# Interface changes in an antibody Fv against an archaeal DUF1805 protein

The starting design is an antibody Fv that sits across two strands and their connecting turn near the N-terminus of its target, an archaeal DUF1805 domain-containing protein. All structures are modeled, and every binding outcome is a prediction from them, not a measurement.

Target: MIQIENLSVEGEIYTGIKIDTKPAPIVLITGKKGFLMCGYLNMEAADKTGASAVSISGVNTFDDLLNKDVVKISAKARESGVKEGMKGREALRFL

Starting design: VH: QVQLVESGGGLVQPGGSLRLSCAASGFTLSDSATSWVRQAPGKGLEWVSAISASSGRTYYADSVKGRFTISRDNSKNTLYLQMNSLRAEDTAVYYCARLDDRRIKDNGFAVWGQGTLVTVSS VL: QSALTQPASVSGSPGQSITISCTGTSSDIGGYNFVSWYQQHPGKAPKLMIYGVSKRPSGVSNRFSGSKSGNTASLTISGLQAGDEADYYCSSAVGANAARVFGTGTKVEIK

The two are predicted to dock like this:
Amino acid sequence: MIQIENLSVEGEIYTGIKIDTKPAPIVLITGKKGFLMCGYLNMEAADKTGASAVSISGVNTFDDLLNKDVVKISAKARESGVKEGMKGREALRFL
Amino acid sequence: QVQLVESGGGLVQPGGSLRLSCAASGFTLSDSATSWVRQAPGKGLEWVSAISASSGRTYYADSVKGRFTISRDNSKNTLYLQMNSLRAEDTAVYYCARLDDRRIKDNGFAVWGQGTLVTVSS
Amino acid sequence: QSALTQPASVSGSPGQSITISCTGTSSDIGGYNFVSWYQQHPGKAPKLMIYGVSKRPSGVSNRFSGSKSGNTASLTISGLQAGDEADYYCSSAVGANAARVFGTGTKVEIK
């Protein structure tokens, strides 16, 4: 199953995408110019393409992405102000 | 005991300025998106402006863009609306309203103040 | 950003059911489930009755129900009571930011 949903975060609307892959789903939320993604994100590829991206581990839902700590940060996302220890919802405003 | 209280309304001439305040109690203002919504006498509700939660991004209706500025003072837990270049059509009761940002798939304005009247008349 | 279209008034007798329509476009009602309804008595602030198209806040009677189909949302009030006499406004998200749009408002009259 593929879910595409509108999500209200801090009053702004983002697109969430969840794909029911095994053993864990692919889950991401798109920002204005970047994205917030589950641990399947290849950060080396994100850095190579200049993507503004962060990854969060151990997620199955959009709420998990928003409420858990950022684990990996692309170079572009770090330039925008994303830091380790931020919750996904806090990081999203820089993406 | 969540509450919003507007103040600063009054009579002002066209072209004048006025600053509205919205004091919040029982919650932290920067944890939610907050809007100004106005209602002209005998008319419907019109969304005017919003400020997002912690990011503080601001948005305006076309009718007020360039004339009104929404802001927030987190140390005072207070939302403001600076209104410049006022026109007769800005005459309305102005409400502040809180959006429940905890509800990512569905939400609405759950908390409203009682409103403050702004009259723009020569 | 045009207002969402509502009938100017709807009337009913005590105990009856009434339905208020709220029509927008694919850019608001049709595109989002951030649809809400507000009740406003004269001289009072609006009160949230329905959010997320069909959900009720705590303390709101189950006589109030919401739905949507395509670009039209509906509020139904069953078991109409004198205290339901008020103005009703729908609202929707519009676009990807924090902007919202309200409907033109409907006066509910008890006869």
């Amino acid at each position: 199953m593929i879910q595409i949903e509108n999500l209200s975060v801090e009053g702004e609307i983002y697109t969430g995408i969840k794909i029911d892959t095994k053993p864990a789903p692919i889950v991401l939320i798109t920002g204005k110019k970047g994205f917030l993604m589950c641990g399947y994100l290849n950060m080396e590829a994100a850095d190579k393409t200049g993507a503004s991206a962060v990854s969060i581990s151990g997620v199955n839902t959009f709420d998990d992405l928003l409420n858990k700590d950022v684990v990996k940060i692309s170079a572009k996302a770090r330039e925008s102000g994303v830091k380790e220890g931020m919750k996904g919802r806090e990081a999203l405003r820089f993406l | 005991q969540v509450q919003l209280v507007e103040s600063g309304g009054g009579l002002v001439q066209p072209g004048g300025s006025l600053r509205l305040s919205c004091a919040a109690s029982g919650f932290t203002l920067s944890d939610s998106a907050t809007s100004w919504v106005r209602q002209a006498p005998g008319k419907g509700l019109e969304w005017v402006s919003a400020i997002s939660a912690s990011s503080g991004r601001t948005y305006y209706a076309d009718s007020v863009k360039g004339r009104f500025t929404i802001s927030r003072d987190n140390s005072k837990n207070t939302l403001y609306l600076q209104m410049n270049s006022l026109r007769a059509e800005d005459t309305a009761v102005y409400y502040c309203a809180r959006l429940d940002d905890r509800r990512i798939k569905d939400n609405g304005f759950a908390v409203w103040g009682q409103g403050t009247l702004v009259t723009v008349s020569s | 950003q045009s207002a969402l279209t509502q009938p100017a008034s709807v009337s009913g007798s005590p105990g009856q059911s009434i339905t208020i329509s709220c029509t927008g476009t694919s850019s608001d009602i049709g595109g989002y489930n951030f649809v809400s309804w507000y009740q406003q008595h004269p001289g009072k602030a609006p009160k949230l009755m329905i959010y997320g198209v069909s959900k009720r806040p705590s303390g709101v009677s189950n006589r109030f129900s919401g739905s949507k189909s395509g670009n039209t949302a509906s509020l139904t009030i069953s078991g109409l009571q004198a205290g339901d006499e008020a103005d009703y406004y729908c609202s929707s998200a519009v676009g990807a930011n924090a902007a919202r749009v309200f409907g033109t408002g409907t006066k509910v009259e008890i006869k």

Numbering is sequential along each chain, and antibody residues are marked heavy or light. The heavy CDR-H2 loop meets target Glu10, Glu12 and Arg93. CDR-H3 runs along the first of the two strands, where heavy Ile104 pairs backbones with target Ser8 and rests on Leu7 and Leu66. Light Tyr32 and light Phe34 cover target Asn6 and Ile13.

## 1. Heavy 105

Leucine in place of heavy Lys105 scores below the starting design, which remains the incumbent. The lysine lies against target Glu5 and Leu7 and forms a salt bridge with Glu5. Leucine is shorter and uncharged, so it probably suits this acidic neighbor less well, though the variant cannot be placed reliably.

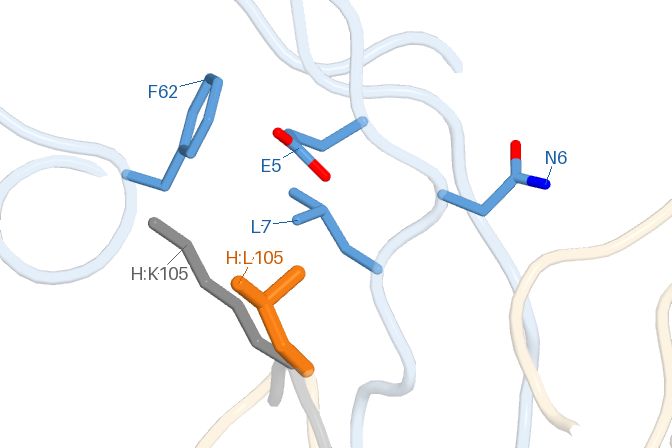
Leucine (orange) in place of heavy Lys105 (gray), with target Glu5, Leu7 and Phe62 in blue. Dashes in these pictures mark polar contacts in a single prediction; the discussion ignores those that don't recur across predictions.

## 2. Heavy 107 and light 34

With glycine in place of heavy Asn107 and valine in place of light Phe34, the design underperforms in silico. The asparagine hydrogen-bonds to target Ser8, and the phenylalanine ring spans target Asn6, Leu7, Ser8 and Ile13. The smaller replacements plausibly leave this surface uncovered, but their contacts are uncertain.

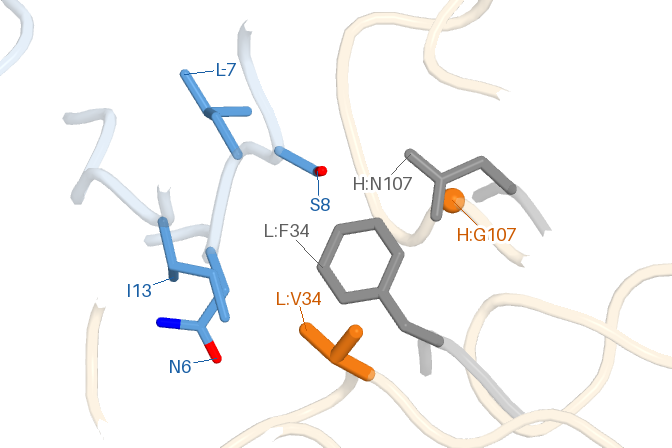
Valine at light 34 and glycine at heavy 107, with target Asn6, Leu7, Ser8 and Ile13.

## 3. Heavy 59 and 101

Glutamine in place of heavy Tyr59, paired with isoleucine in place of heavy Asp101, is predicted to be harmful. The tyrosine leans on target Glu12 and hydrogen-bonds to it, while the aspartate touches target Glu10. No dependable model emerges; losing the ring or putting a nonpolar group beside the polar turn could each be responsible.

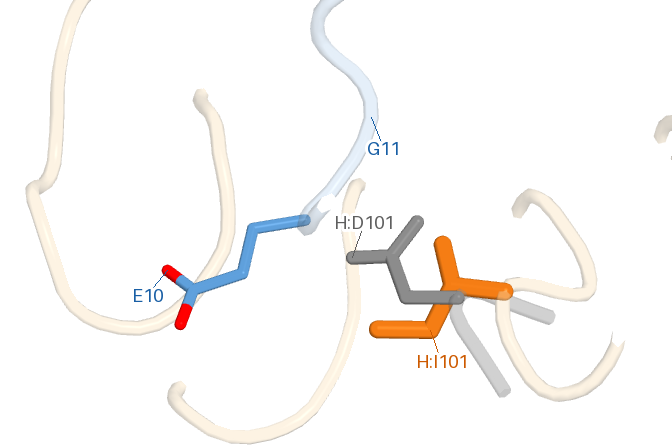
Isoleucine at heavy 101, with target Glu10 and Gly11.

## 4. Heavy 99 and light 34

A design with glycine in place of heavy Leu99 and tryptophan in place of light Phe34 comes out far behind in the prediction. The leucine only grazes target Ser8 and Gly11, whereas the phenylalanine covers both strands. Tryptophan may be too bulky there, or glycine may loosen CDR-H3, but the binding geometry is unresolved.

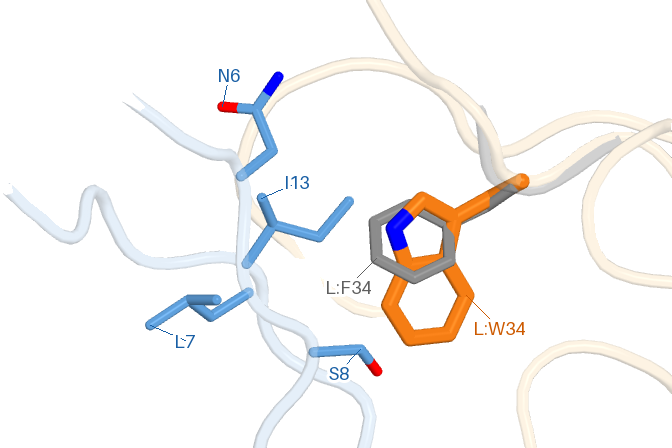
Tryptophan at light 34, laid onto the earlier design's pose, with target Asn6, Leu7, Ser8 and Ile13.

## 5. Heavy 101 and 105

Tyrosine in place of heavy Asp101, with isoleucine in place of heavy Lys105, scores below the incumbent. The original residues contact target Glu10 and Glu5, respectively, and their replacements cannot be located with confidence. Like leucine, isoleucine offers Glu5 no polar partner, although the tyrosine's bulk could also matter.

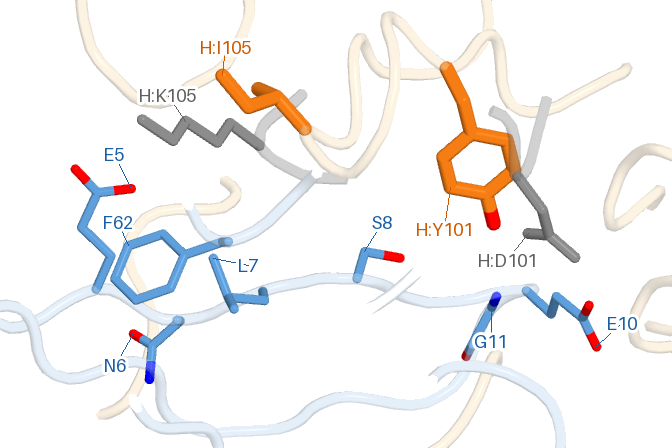
Isoleucine at heavy 105 and tyrosine at heavy 101, with target Glu5, Leu7, Ser8 and Glu10.

## 6. Heavy 57, 99 and 101

This design has glutamine in place of heavy Arg57, phenylalanine in place of heavy Leu99 and glycine in place of heavy Asp101, and it underperforms in silico. The arginine forms a salt bridge with target Glu12 and a hydrogen bond to the backbone of target Arg93. Neutral glutamine cannot keep the bridge. The other changes also border the turn, however, and without a trustworthy pose the cause stays open.

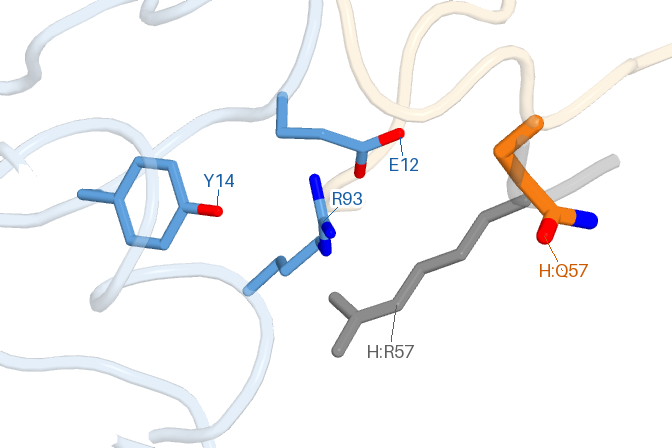
Glutamine at heavy 57, with target Glu12, Tyr14 and Arg93.

## 7. Heavy 33 and 105

Combining arginine in place of heavy Ala33 with glycine in place of heavy Lys105 is predicted to be harmful. The alanine just brushes target Glu10 and Gly11, where a long arginine may lack room, and glycine removes the side chain that reaches target Glu5. Both explanations are tentative, since the variant has no clear docking position.

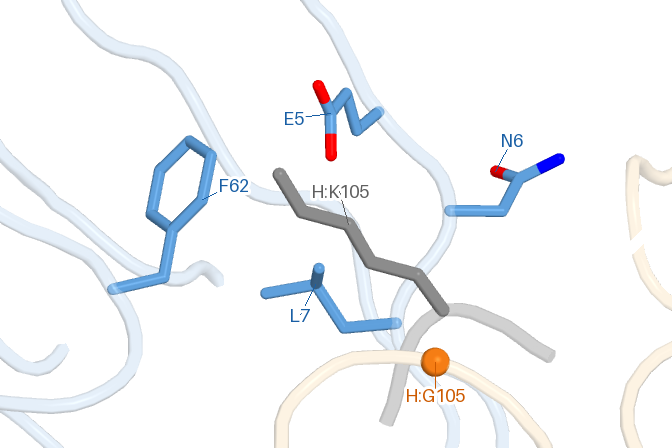
Glycine at heavy 105, with target Glu5, Leu7 and Phe62.

## 8. Heavy 107 and light 93

With glutamine in place of heavy Asn107 and glycine in place of light Ala93, the design scores below the start, which is still the incumbent. Glutamine's extra methylene may misalign the amide that bonds to target Ser8. The alanine hardly reaches target Ile13, so glycine might act through loop flexibility instead. The model is too uncertain to decide.

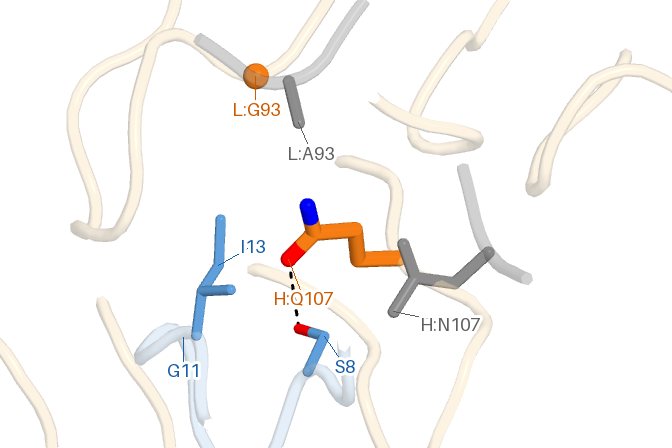
Glutamine at heavy 107 and glycine at light 93, with target Ser8, Gly11 and Ile13.

## 9. Light 96 and 98

Asparagine in place of light Ala96, with proline in place of light Ala98, comes out ahead in the prediction, and this design becomes the incumbent. Light 96 trades its backbone pairing with target Ile13 for packing against that residue and a backbone hydrogen bond to target Lys32. Proline firms up a marginal contact with target Gly11, while heavy Ser54 loses its hydrogen bond to target Glu10. A closer fit of CDR-L3 may outweigh that loss, though neither change is tested alone.

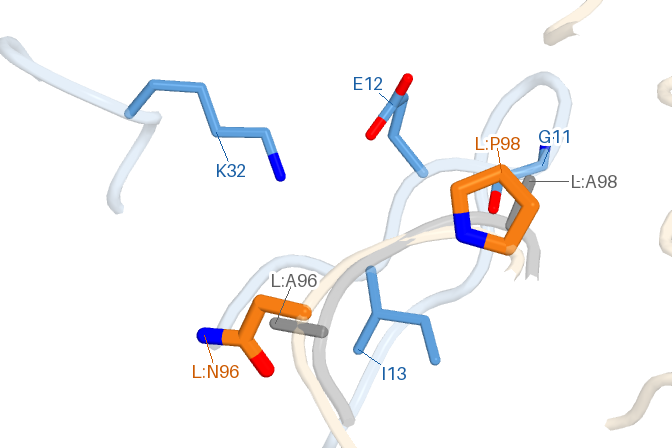
Asparagine at light 96 and proline at light 98, with target Gly11, Glu12, Ile13 and Lys32.

## 10. Heavy 54

Glycine in place of heavy Ser54 is predicted to be helpful and is carried forward. The serine rests against target Arg93, whereas glycine only skims that residue and Glu10. The gains appear elsewhere: heavy Ser55 settles against target Arg93, and light Pro98 against target Glu12. Removing the side chain may let the Fv seat itself better.

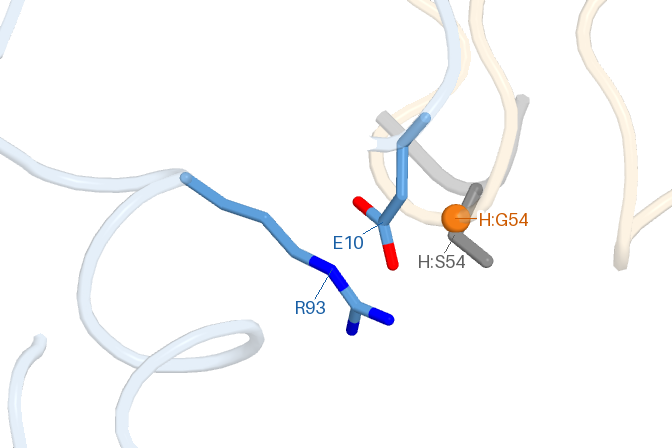
Glycine at heavy 54, with target Glu10 and Arg93.

## 11. Light 93 and 98

With serine in place of light Ala93 and glutamate in place of light Pro98, the design scores far below the incumbent. The alanine is peripheral, but the proline sits on target Gly11 and Glu12. Repulsion between the new glutamate and Glu12 is a reasonable inference, with no reliable structure to confirm it.

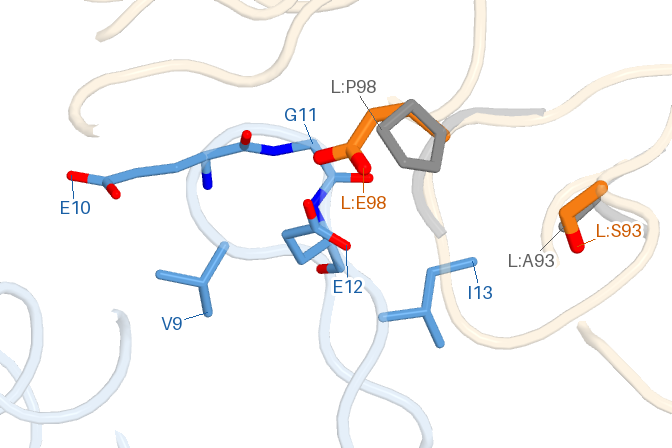
Glutamate at light 98 and serine at light 93, laid onto the earlier design's pose, with target Val9 through Ile13.

## 12. Heavy 55 and 101

Leucine in place of heavy Ser55, together with tryptophan in place of heavy Asp101, underperforms in silico. Leucine keeps the contact with target Arg93. In the incumbent, the aspartate hydrogen-bonds to target Ser8 and the backbone of Glu10 and Gly11, whereas tryptophan finds no lasting contact. Heavy Asn107 also stops packing against target Ser8, and light Gly31 loses a backbone hydrogen bond to target Asn6. Disruption of this polar network is the likely cost.

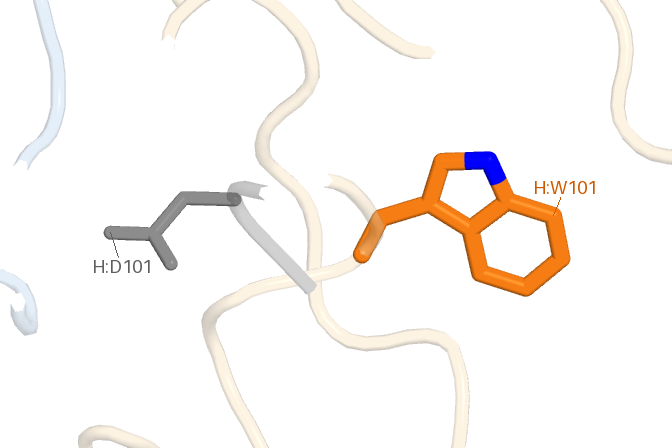
Tryptophan in place of heavy Asp101, with the old binder laid onto the new pose.

## 13. Heavy 52, 105 and 106

Arginine in place of heavy Ser52, tyrosine in place of heavy Lys105 and serine in place of heavy Asp106 together come out far behind in the prediction. In the incumbent, heavy Ser52 nestles against target Glu12, the lysine meets target Glu5 and Phe62, and the aspartate has no consistent target partner. The new arrangement is undetermined; arginine may crowd the turn despite its complementary charge, and replacing the lysine may add to the cost.

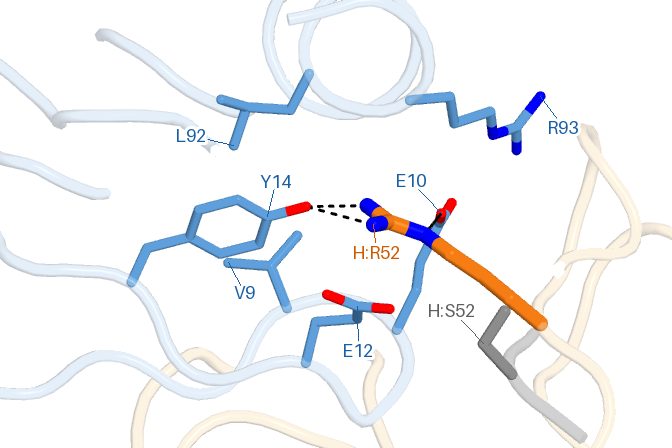
Arginine at heavy 52, with target Glu10, Glu12, Tyr14 and Arg93.

## 14. Heavy 55 and 57, light 97

A design with arginine in place of heavy Ser55, aspartate in place of heavy Arg57 and tyrosine in place of light Asn97 underperforms by a wide margin in silico. The new arginine takes over the hydrogen bond to the backbone of target Arg93, and the tyrosine stays as marginal as the asparagine. Aspartate forms a salt bridge with target Lys32 but sits near the like-charged Glu12, and light Asn96 loses its bond to Lys32. These penalties may outweigh the new bridge.

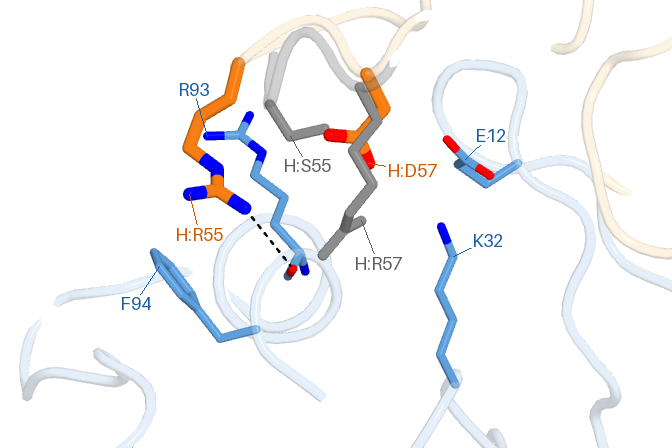
Arginine at heavy 55 and aspartate at heavy 57, with target Glu12, Lys32 and Arg93.

## 15. Light 96, 98 and 100

Proline in place of light Asn96, serine in place of light Pro98 and asparagine in place of light Arg100 together outperform the incumbent in silico and are kept. Light 96 retains only a faint contact with target Lys32, and light 100 gives up its slight contacts. Serine, however, hydrogen-bonds to target Glu12 and the backbone of Ile13, while heavy Arg57 regains its salt bridge with Glu12. Fuller engagement of that glutamate plausibly explains the combined gain.

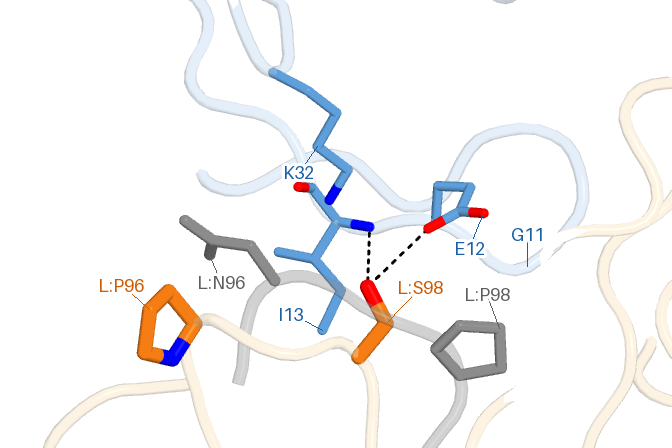
Serine at light 98 and proline at light 96, with target Gly11, Glu12, Ile13 and Lys32.

## The resulting design

Design 15 is the best overall and comes out far ahead of the start in the prediction, with an interface modeled at moderate confidence. It differs from the start by heavy Gly54, light Pro96, light Ser98 and light Asn100.

Final design: VH: QVQLVESGGGLVQPGGSLRLSCAASGFTLSDSATSWVRQAPGKGLEWVSAISAGSGRTYYADSVKGRFTISRDNSKNTLYLQMNSLRAEDTAVYYCARLDDRRIKDNGFAVWGQGTLVTVSS VL: QSALTQPASVSGSPGQSITISCTGTSSDIGGYNFVSWYQQHPGKAPKLMIYGVSKRPSGVSNRFSGSKSGNTASLTISGLQAGDEADYYCSSAVGPNSANVFGTGTKVEIK

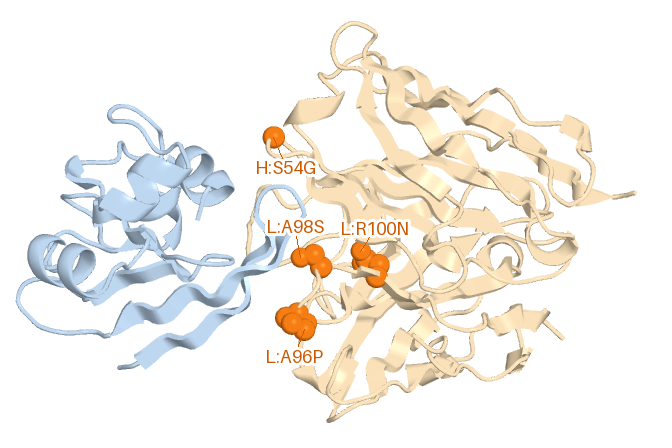
The final complex, with the target pale blue, the binder pale orange and the changed side chains as orange spheres.

## What this target wants

The predictions favor polar partners around the target's acidic turn. Target Glu12 takes a positive charge from heavy Arg57 and hydroxyls from heavy Ser52, heavy Tyr59 and light Ser98. Short polar side chains, heavy Asp101 and heavy Asn107, bond to target Ser8, with the aspartate also reaching the turn's backbone. Glycine at heavy 54 is the only change predicted to help in isolation.

Along the strands, the favored designs keep hydrophobic heavy Ile104 on target Leu7 and Leu66, and the rings of light Tyr32 and light Phe34 over target Asn6 and Ile13, although only light 34 is varied among these three. They also keep the long, basic heavy Lys105 beside target Glu5, even though the final model shows packing there without a salt bridge.

The predictions disfavor acidic residues facing target Glu12, bulky ones at heavy 52 or 101, resizing light Phe34 or heavy Asn107, and replacing heavy Lys105. All but the last of these cautions rest entirely on combined changes.